# Side-chain changes in a minibinder against a PadR-family domain

A tyrosine on a target helix, set among aliphatic and positively charged side chains, is the most distinctive residue of the site studied here. The target was a PadR N-terminal domain-containing transcription regulator from Eubacteriales, and the binder was a helical miniprotein of 65 residues. All structures and effects on binding described here came from computational prediction, not from laboratory measurement.

Target sequence: MKNMASLEETIKENFRYGITDMLILKLLTEEDKYVYQITRDLEEKSNGVFKVSKVSLYIPLNRMAQRHFVEEYKMPIKGGRYRKYYRITETGRNYLNFMEKEYRALHKSTLQIMRGGTETPPRGKAN

Starting binder: MPSIEELKEQLKRLAEKNASSKNAEPVIYALMVADDSDLTPEDIEEIISRLEKELRRERRRRRRQ

The two are predicted to dock like this:
């Protein structure tokens, strides 16, 4: 019975969709990065939870550039080629702060509801 | 497997076919692929597949309105 695999992927995609922009912006506060670095850092820092393909980041990055949350610039690399880097802007930092606050509130509320179903460990052992 | 040049041309044609659409994604992908030297043929195939799937969904939704 393999009728759940497509649903599982859809659920994962839905959960990640609203969070990925925030995480991209957060990574860019550390240093300017190109797309491959962003995918690598997402996967490594999330212990595999945010395992995304390089191409899945192009639309979010373009959207954030159009909104002036990030800037693009090219750096020369070996062989006469160029690599496109992204840099967070001041506007992007302000948006990141807003997203972090909204996410923390959402996450806290979600866990409070979910804990109502799983929160009853013996009183003397856990929070 | 089509060459990277053939796949870029497929994507460009898909973008041209949809240039007047409210959905700007085909044009955005075509421009970014043209400007990125780190993409593989597999990456471009994935982009085309995503676009075709999304465009089919949009066509079905519009027919009901």
């Amino acid at each position: 019975m393999k009728n759940m695999a497509s649903l599982e992927e859809t659920i994962k995609e839905n959960f990640r969709y609203g969070i990925t922009d925030m995480l991209i912006l957060k990574l860019l506060t550390e240093e300017d990065k190109y797309v491959y670095q962003i995918t690598r850092d997402l996967e490594e820092k999330s212990n595999g939870v945010f395992k995304v393909s390089k191409v899945s980041l192009y639309i979010p990055l373009n959207r954030m550039a159009q909104r002036h949350f990030v800037e693009e610039y090219k750096m020369p690399i070996k062989g006469g080629r160029y690599r496109k880097y992204y840099r967070i802007t001041e506007t992007g930092r302000n948006y990141l702060n807003f997203m972090e606050k909204e996410y923390r509130a959402l996450h806290k509320s979600t866990l409070q509801i979910m804990r109502g179903g799983t929160e009853t460990p013996p009183r003397g052992k856990a929070n | 497997m089509p060459s990277i040049e053939e796949l870029k041309e497929q994507l460009k044609r898909l973008a041209e076919k949809n240039a007047s659409s409210k959905n700007a994604e085909p044009v955005i992908y075509a421009l970014m692929v043209a400007d990125d030297s780190d993409l593989t043929p597999e990456d471009i195939e994935e982009i085309i597949s995503r676009l075709e799937k999304e465009l089919r969904r949009e066509r079905r939704r519009r027919r009901r309105q």

The binder's second and third helices and their connecting loop initially lay across the target's Val55, Tyr58 and Ile59, with the loop reaching the strand around Arg81 and Arg83. Each variant was built on and compared with the best design so far, called the reference. All changes were made in the binder.

## 1. Ser37 to Pro

Changing Ser37 to Pro gave a variant predicted to bind more tightly. In the loop, serine had touched the target's Arg81 and hydrogen-bonded to the Tyr82 backbone. Proline gave up that bond but rested against Ile77, Arg81 and Tyr82. Its nonpolar ring probably suited this surface and may have stiffened the loop. This variant became the reference.

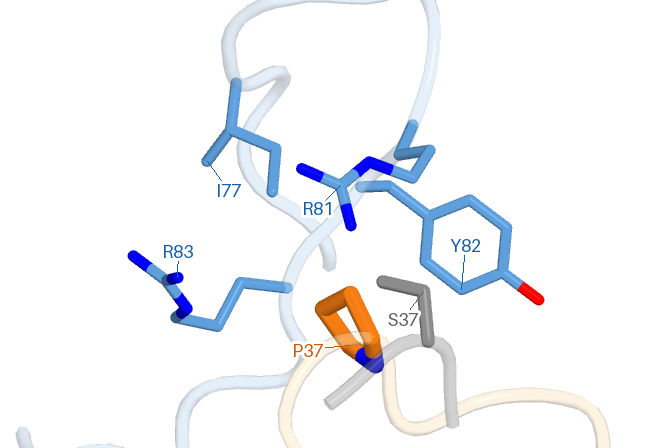
Ser37 to Pro beside Ile77, Arg81, Tyr82 and Arg83, with the old side chain gray, the new one orange and target residues blue. Each close-up shows one of several predicted models, with close polar atoms joined by dashes; the text goes by what most predictions agree on, which may be fewer bonds.

## 2. Glu25 to Gln, Pro37 to Ile

With Glu25 to Gln and Pro37 to Ile, the binder was predicted to bind much more weakly, and no reliable complex emerged. Glu25, in the second helix, had touched the target's Ile59. Losing the proline ring that lay against the strand was a plausible cause, but the changes were not separated.

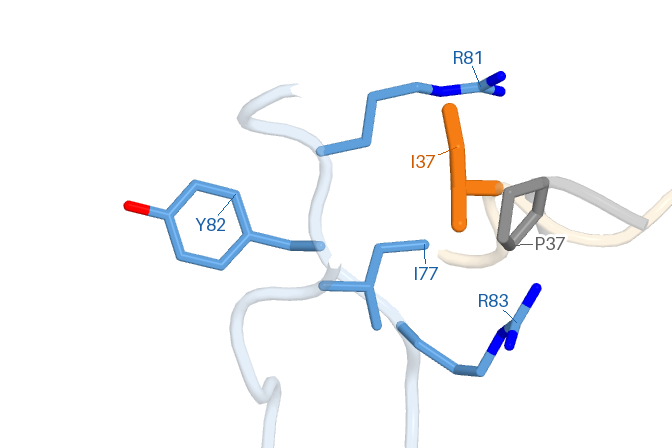
Pro37 to Ile near the target's Ile77, Arg81, Tyr82 and Arg83.

## 3. Lys8 to Arg

Lys8 to Arg was predicted to weaken binding greatly, leaving the binder's placement uncertain. This first-helix lysine had made no consistent contact with the target, and arginine preserved its charge, so the contacts did not explain the result.

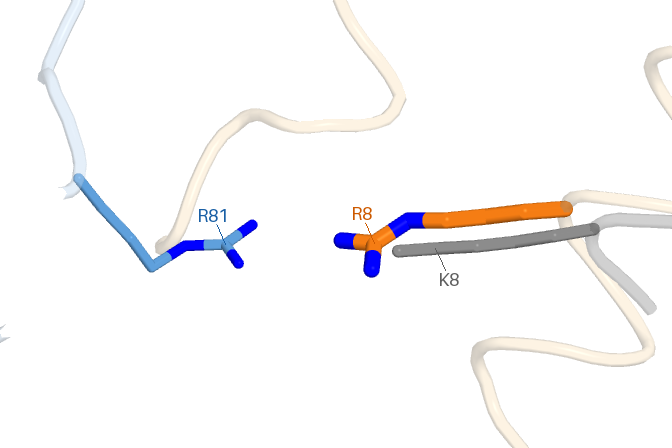
Lys8 to Arg, shown with the target's Arg81.

## 4. Pro37 to Val, Asp38 to Ile

The variant combining Pro37 to Val with Asp38 to Ile was predicted to bind far more weakly and could not be placed with confidence. Loop residue Asp38 had formed a salt bridge with the target's Arg83 and, through its backbone, a hydrogen bond to Lys54. Both the acid and the proline ring were removed, and either loss could have mattered.

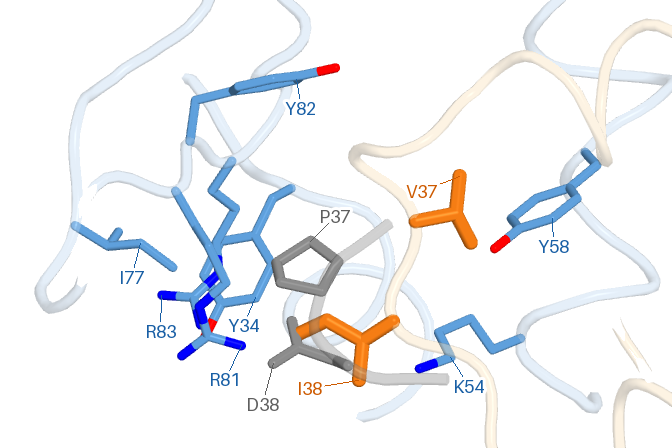
Pro37 to Val and Asp38 to Ile, overlaid on the reference pose near the target's Lys54, Ile77, Arg81 and Arg83.

## 5. Asp38 to Asn

Asp38 to Asn alone was predicted to make binding much weaker, again without a dependable model of the complex. Asparagine is nearly the size of aspartate but is uncharged, which suggested that the salt bridge to the target's Arg83 was important for holding the loop.

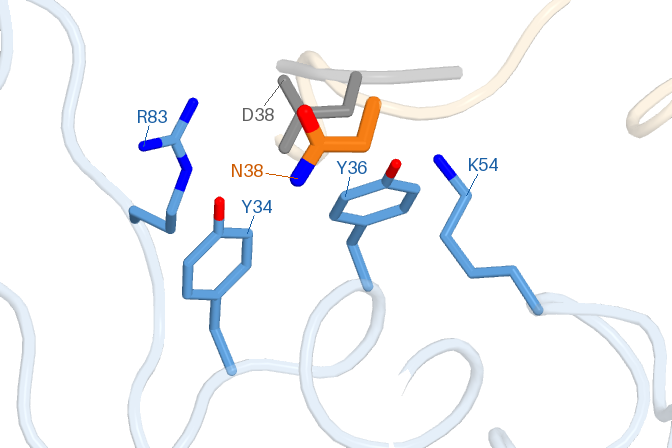
Asp38 to Asn, overlaid on the reference pose beside the target's Tyr34, Tyr36, Lys54 and Arg83.

## 6. Met32 to Ala, Ala34 to Leu, Leu39 to Asp

Together, Met32 to Ala, Ala34 to Leu and Leu39 to Asp were predicted to weaken binding. In the second helix, Ala32 still touched the target's Tyr58, while position 34 remained without a stable contact. Loop residue Leu39 had grazed Lys54, Val55 and Tyr58; aspartate instead formed a salt bridge with Lys54, as did the binder's Asp36. Several packing contacts disappeared, and the binder's Lys8 approached the like-charged Arg81. The new bridges apparently did not offset these costs.

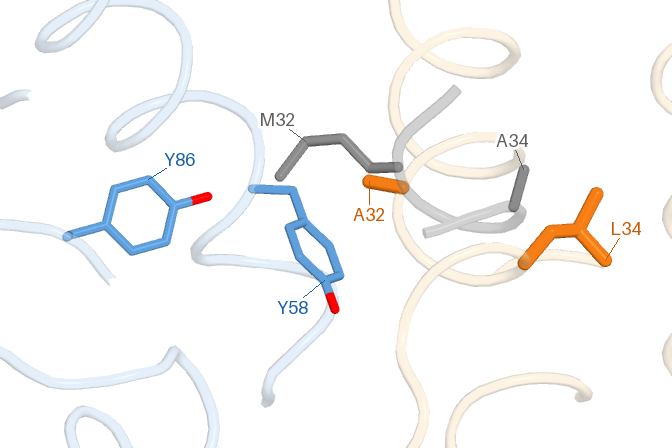
Met32 to Ala and Ala34 to Leu, with the target's Tyr58 and Tyr86.

## 7. Val33 to Leu

After Val33 to Leu, the binder was predicted to bind more weakly. Valine, in the second helix, had brushed the target's Tyr58, whereas leucine found no lasting partner. The binder's Ile47 also left Tyr58, although its Asp36 gained a bridge to Lys54 and its Arg50 reached Val55. Leucine's shape may have fitted poorly here.

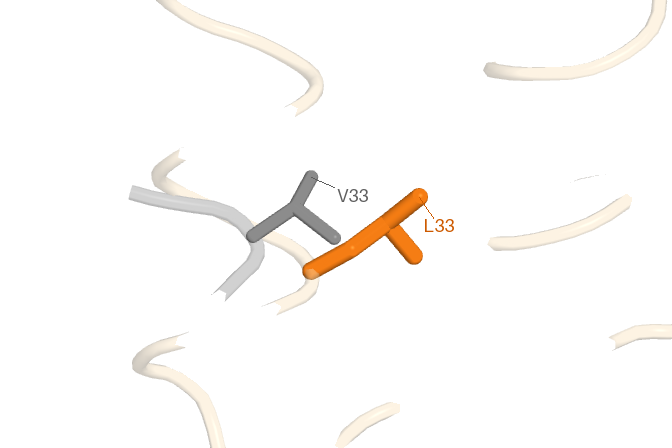
Val33 to Leu, with no target residue near enough to be drawn.

## 8. Arg50 to Tyr

Arg50 to Tyr left predicted binding essentially unchanged, and the reference was retained. The third-helix arginine had rested on the target's Ser56, while tyrosine made no persistent contact. The binder's Tyr29 gained a hydrogen bond to the Val55 backbone, and its Ile47 lost Tyr58. Either these shifts balanced or they mattered little.

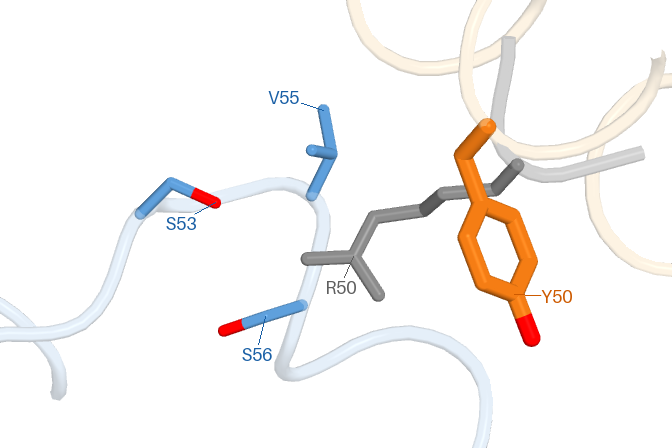
Arg50 to Tyr near the target's Ser53, Val55 and Ser56.

## 9. Val33 to Ile, Leu39 to Met, Ile47 to Gly

The variant carrying Val33 to Ile, Leu39 to Met and Ile47 to Gly was predicted to bind more tightly. Ile33 now met the target's Val55, and Met39 settled against Lys54, Val55 and Tyr58, which leucine had only skimmed. In the third helix, Gly47 kept just a faint touch on Val55, where isoleucine had packed against Val55 and Tyr58. The binder's Asp38 gained Tyr36, while its Glu25 and Ile28 left Ile59, and Ile28 also left Asn62.

Removing bulk at 47 may have let the flexible methionine and Ile33 close around Val55, although no change was isolated. All three were carried forward.

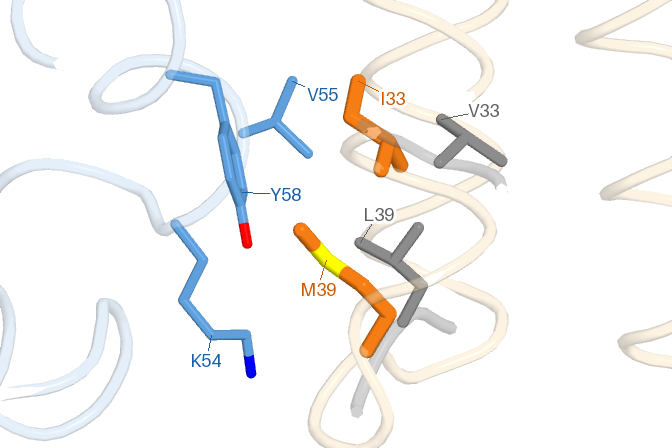
Leu39 to Met and Val33 to Ile around the target's Lys54, Val55 and Tyr58.

## 10. Asp35 to Val, Asp38 to Thr

Pairing Asp35 to Val with Asp38 to Thr was predicted to weaken binding sharply and yielded no trustworthy pose. Asp35, ending the second helix, had only grazed the target's Tyr82, whereas Asp38 had engaged Tyr36, Lys54 and Arg83. Given the asparagine result, losing the charge at 38 was the likelier cause.

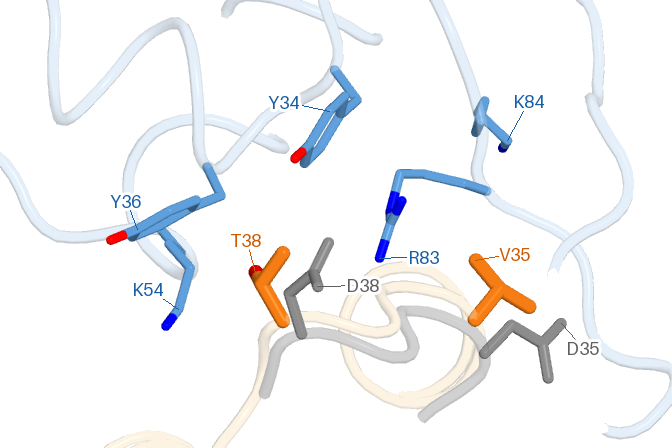
Asp38 to Thr and Asp35 to Val, overlaid on the reference pose near the target's Tyr36, Lys54, Arg83 and Lys84.

## 11. Pro37 to Tyr

The Pro37 to Tyr variant was predicted to bind more weakly. Proline had lain against the target's Ile77, Tyr82 and Arg83, but tyrosine reached only Arg81, and the neighboring Asp38 lost the target's Tyr36. The compact ring seemed to seat the loop better than a large aromatic group did.

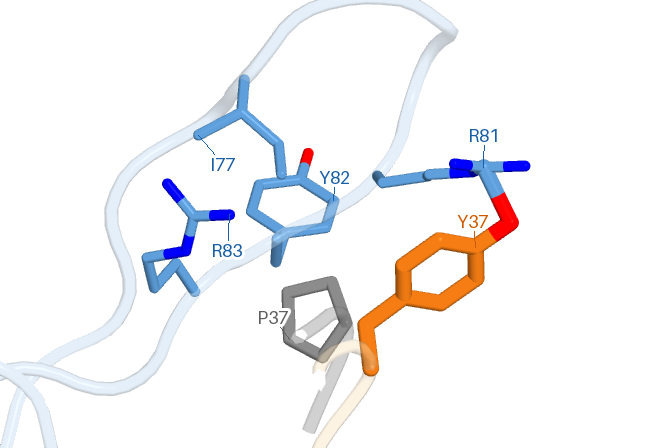
Pro37 to Tyr beside the target's Ile77, Arg81, Tyr82 and Arg83.

## 12. Met32 to Leu, Asp36 to Glu

With Met32 to Leu and Asp36 to Glu, binding was predicted to be far weaker. Leu32 kept methionine's contact with the target's Tyr58 but not with Asn62. In the loop, Glu36 preserved aspartate's packing and hydrogen bond to Tyr58, yet Asp38 lost the target's Tyr36 and Met39 lost Lys54. The longer acid or the branched leucine may have displaced the loop.

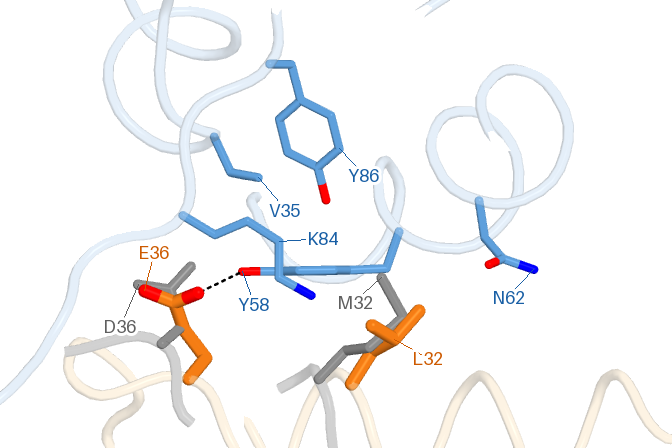
Met32 to Leu and Asp36 to Glu near the target's Tyr58, Asn62 and Lys84.

## 13. Glu46 to Lys

Reversing a charge with Glu46 to Lys gave a binder predicted to bind more weakly. The third-helix glutamate had hydrogen-bonded to the target's Ser53, whereas lysine only brushed Ser53 and Val55. The lost bond, and perhaps added positive charge against a basic site, could account for this.

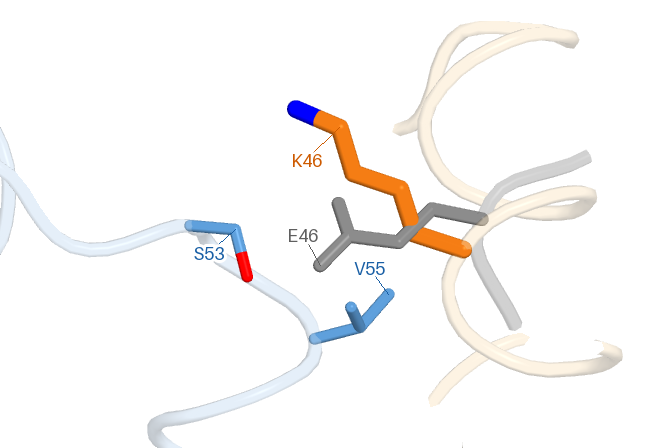
Glu46 to Lys beside the target's Ser53 and Val55.

## 14. Tyr29 to Phe, Asp36 to Phe

The combination of Tyr29 to Phe and Asp36 to Phe was predicted to bind much more weakly, with no convincing placement. Tyr29, in the second helix, had covered the target's Val55, Tyr58 and Ile59. Its change removed only a hydroxyl, whereas Phe36 replaced a hydrogen-bonding partner of Tyr58 with a bulky nonpolar ring, making it the stronger suspect.

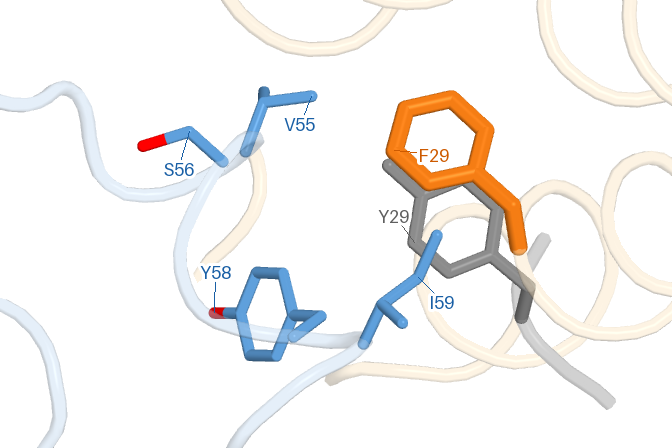
Tyr29 to Phe near the target's Val55, Ser56, Tyr58 and Ile59.

## 15. Tyr29 to Phe, Met32 to Ser

When Tyr29 to Phe accompanied Met32 to Ser, the binder was predicted to bind much more tightly. Phe29 kept the target's Val55 and Ile59 but left Tyr58. Ser32 still touched Tyr58 and replaced methionine's packing on Asn62 with a hydrogen bond. The binder's Ile28 regained Asn62, and its Arg50 reached Ile59.

A nonpolar ring on the aliphatic patch and a small hydroxyl beside the amide plausibly matched the surface better, though their shares were unresolved. Both changes entered the reference, and the result cast further suspicion on Phe36 in the preceding variant.

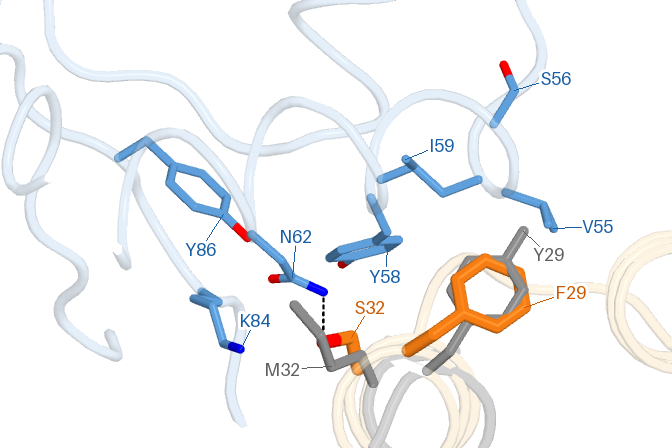
Tyr29 to Phe and Met32 to Ser near the target's Val55, Tyr58, Ile59 and Asn62.

## 16. Asp43 to Glu, Gly47 to His

Asp43 to Glu together with Gly47 to His was predicted to weaken binding greatly. In the third helix, Glu43 preserved the salt bridge to the target's Lys54, and His47 pressed on Val55, which glycine had scarcely reached. The binder's Asp38 gained packing on Lys54, but its Ile28 and Ser32 both lost Asn62, and Pro37 lost Tyr82. The larger side chains may have tilted the binder away from these partners.

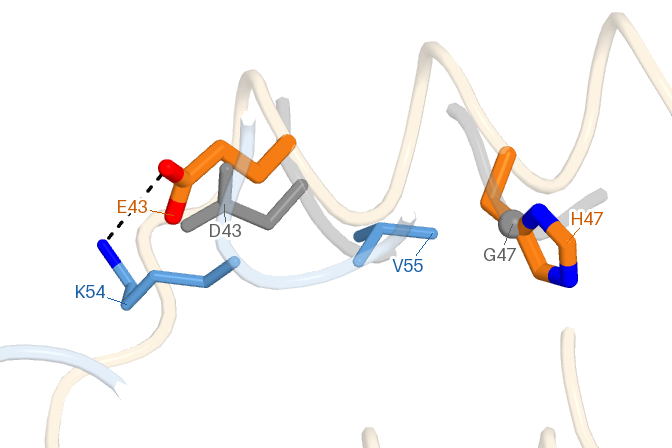
Asp43 to Glu and Gly47 to His beside the target's Lys54 and Val55.

## What the predictions favored

The best design overall was variant 15, which had a confidently modelled interface and was predicted to bind far more tightly than the starting binder. It carried Phe29, Ser32, Ile33, Pro37, Met39 and Gly47.

Final binder: MPSIEELKEQLKRLAEKNASSKNAEPVIFALSIADDPDMTPEDIEEGISRLEKELRRERRRRRRQ

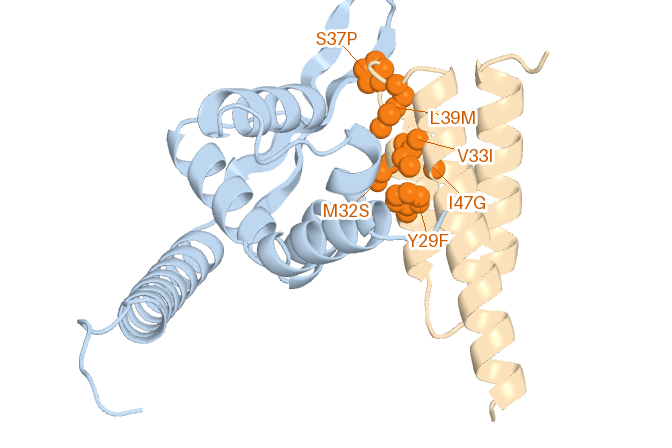
The final complex, with the target pale blue, the binder pale orange and side chains differing from the start as orange spheres.

The predictions favored nonpolar cover for the target's Val55, Tyr58 and Ile59, supplied by Phe29, Ile33 and Met39, with little bulk at 47 and a small hydrogen-bonding residue at 32 facing Asn62. These preferences came from grouped changes. Single changes supported proline at 37 against the strand, aspartate at 38 opposite Arg83, and glutamate at 46 beside Ser53. Short acids at 36 and 43, partnering Tyr58 and Lys54, were also retained, while position 50 tolerated tyrosine.

The models argued against removing the charge at 38, replacing Pro37, reversing the charge at 46, and placing leucine at 33 or, for unexplained reasons, arginine at 8. Less certainly, they disfavored an acid at 39 and larger side chains at 36, 43 and 47.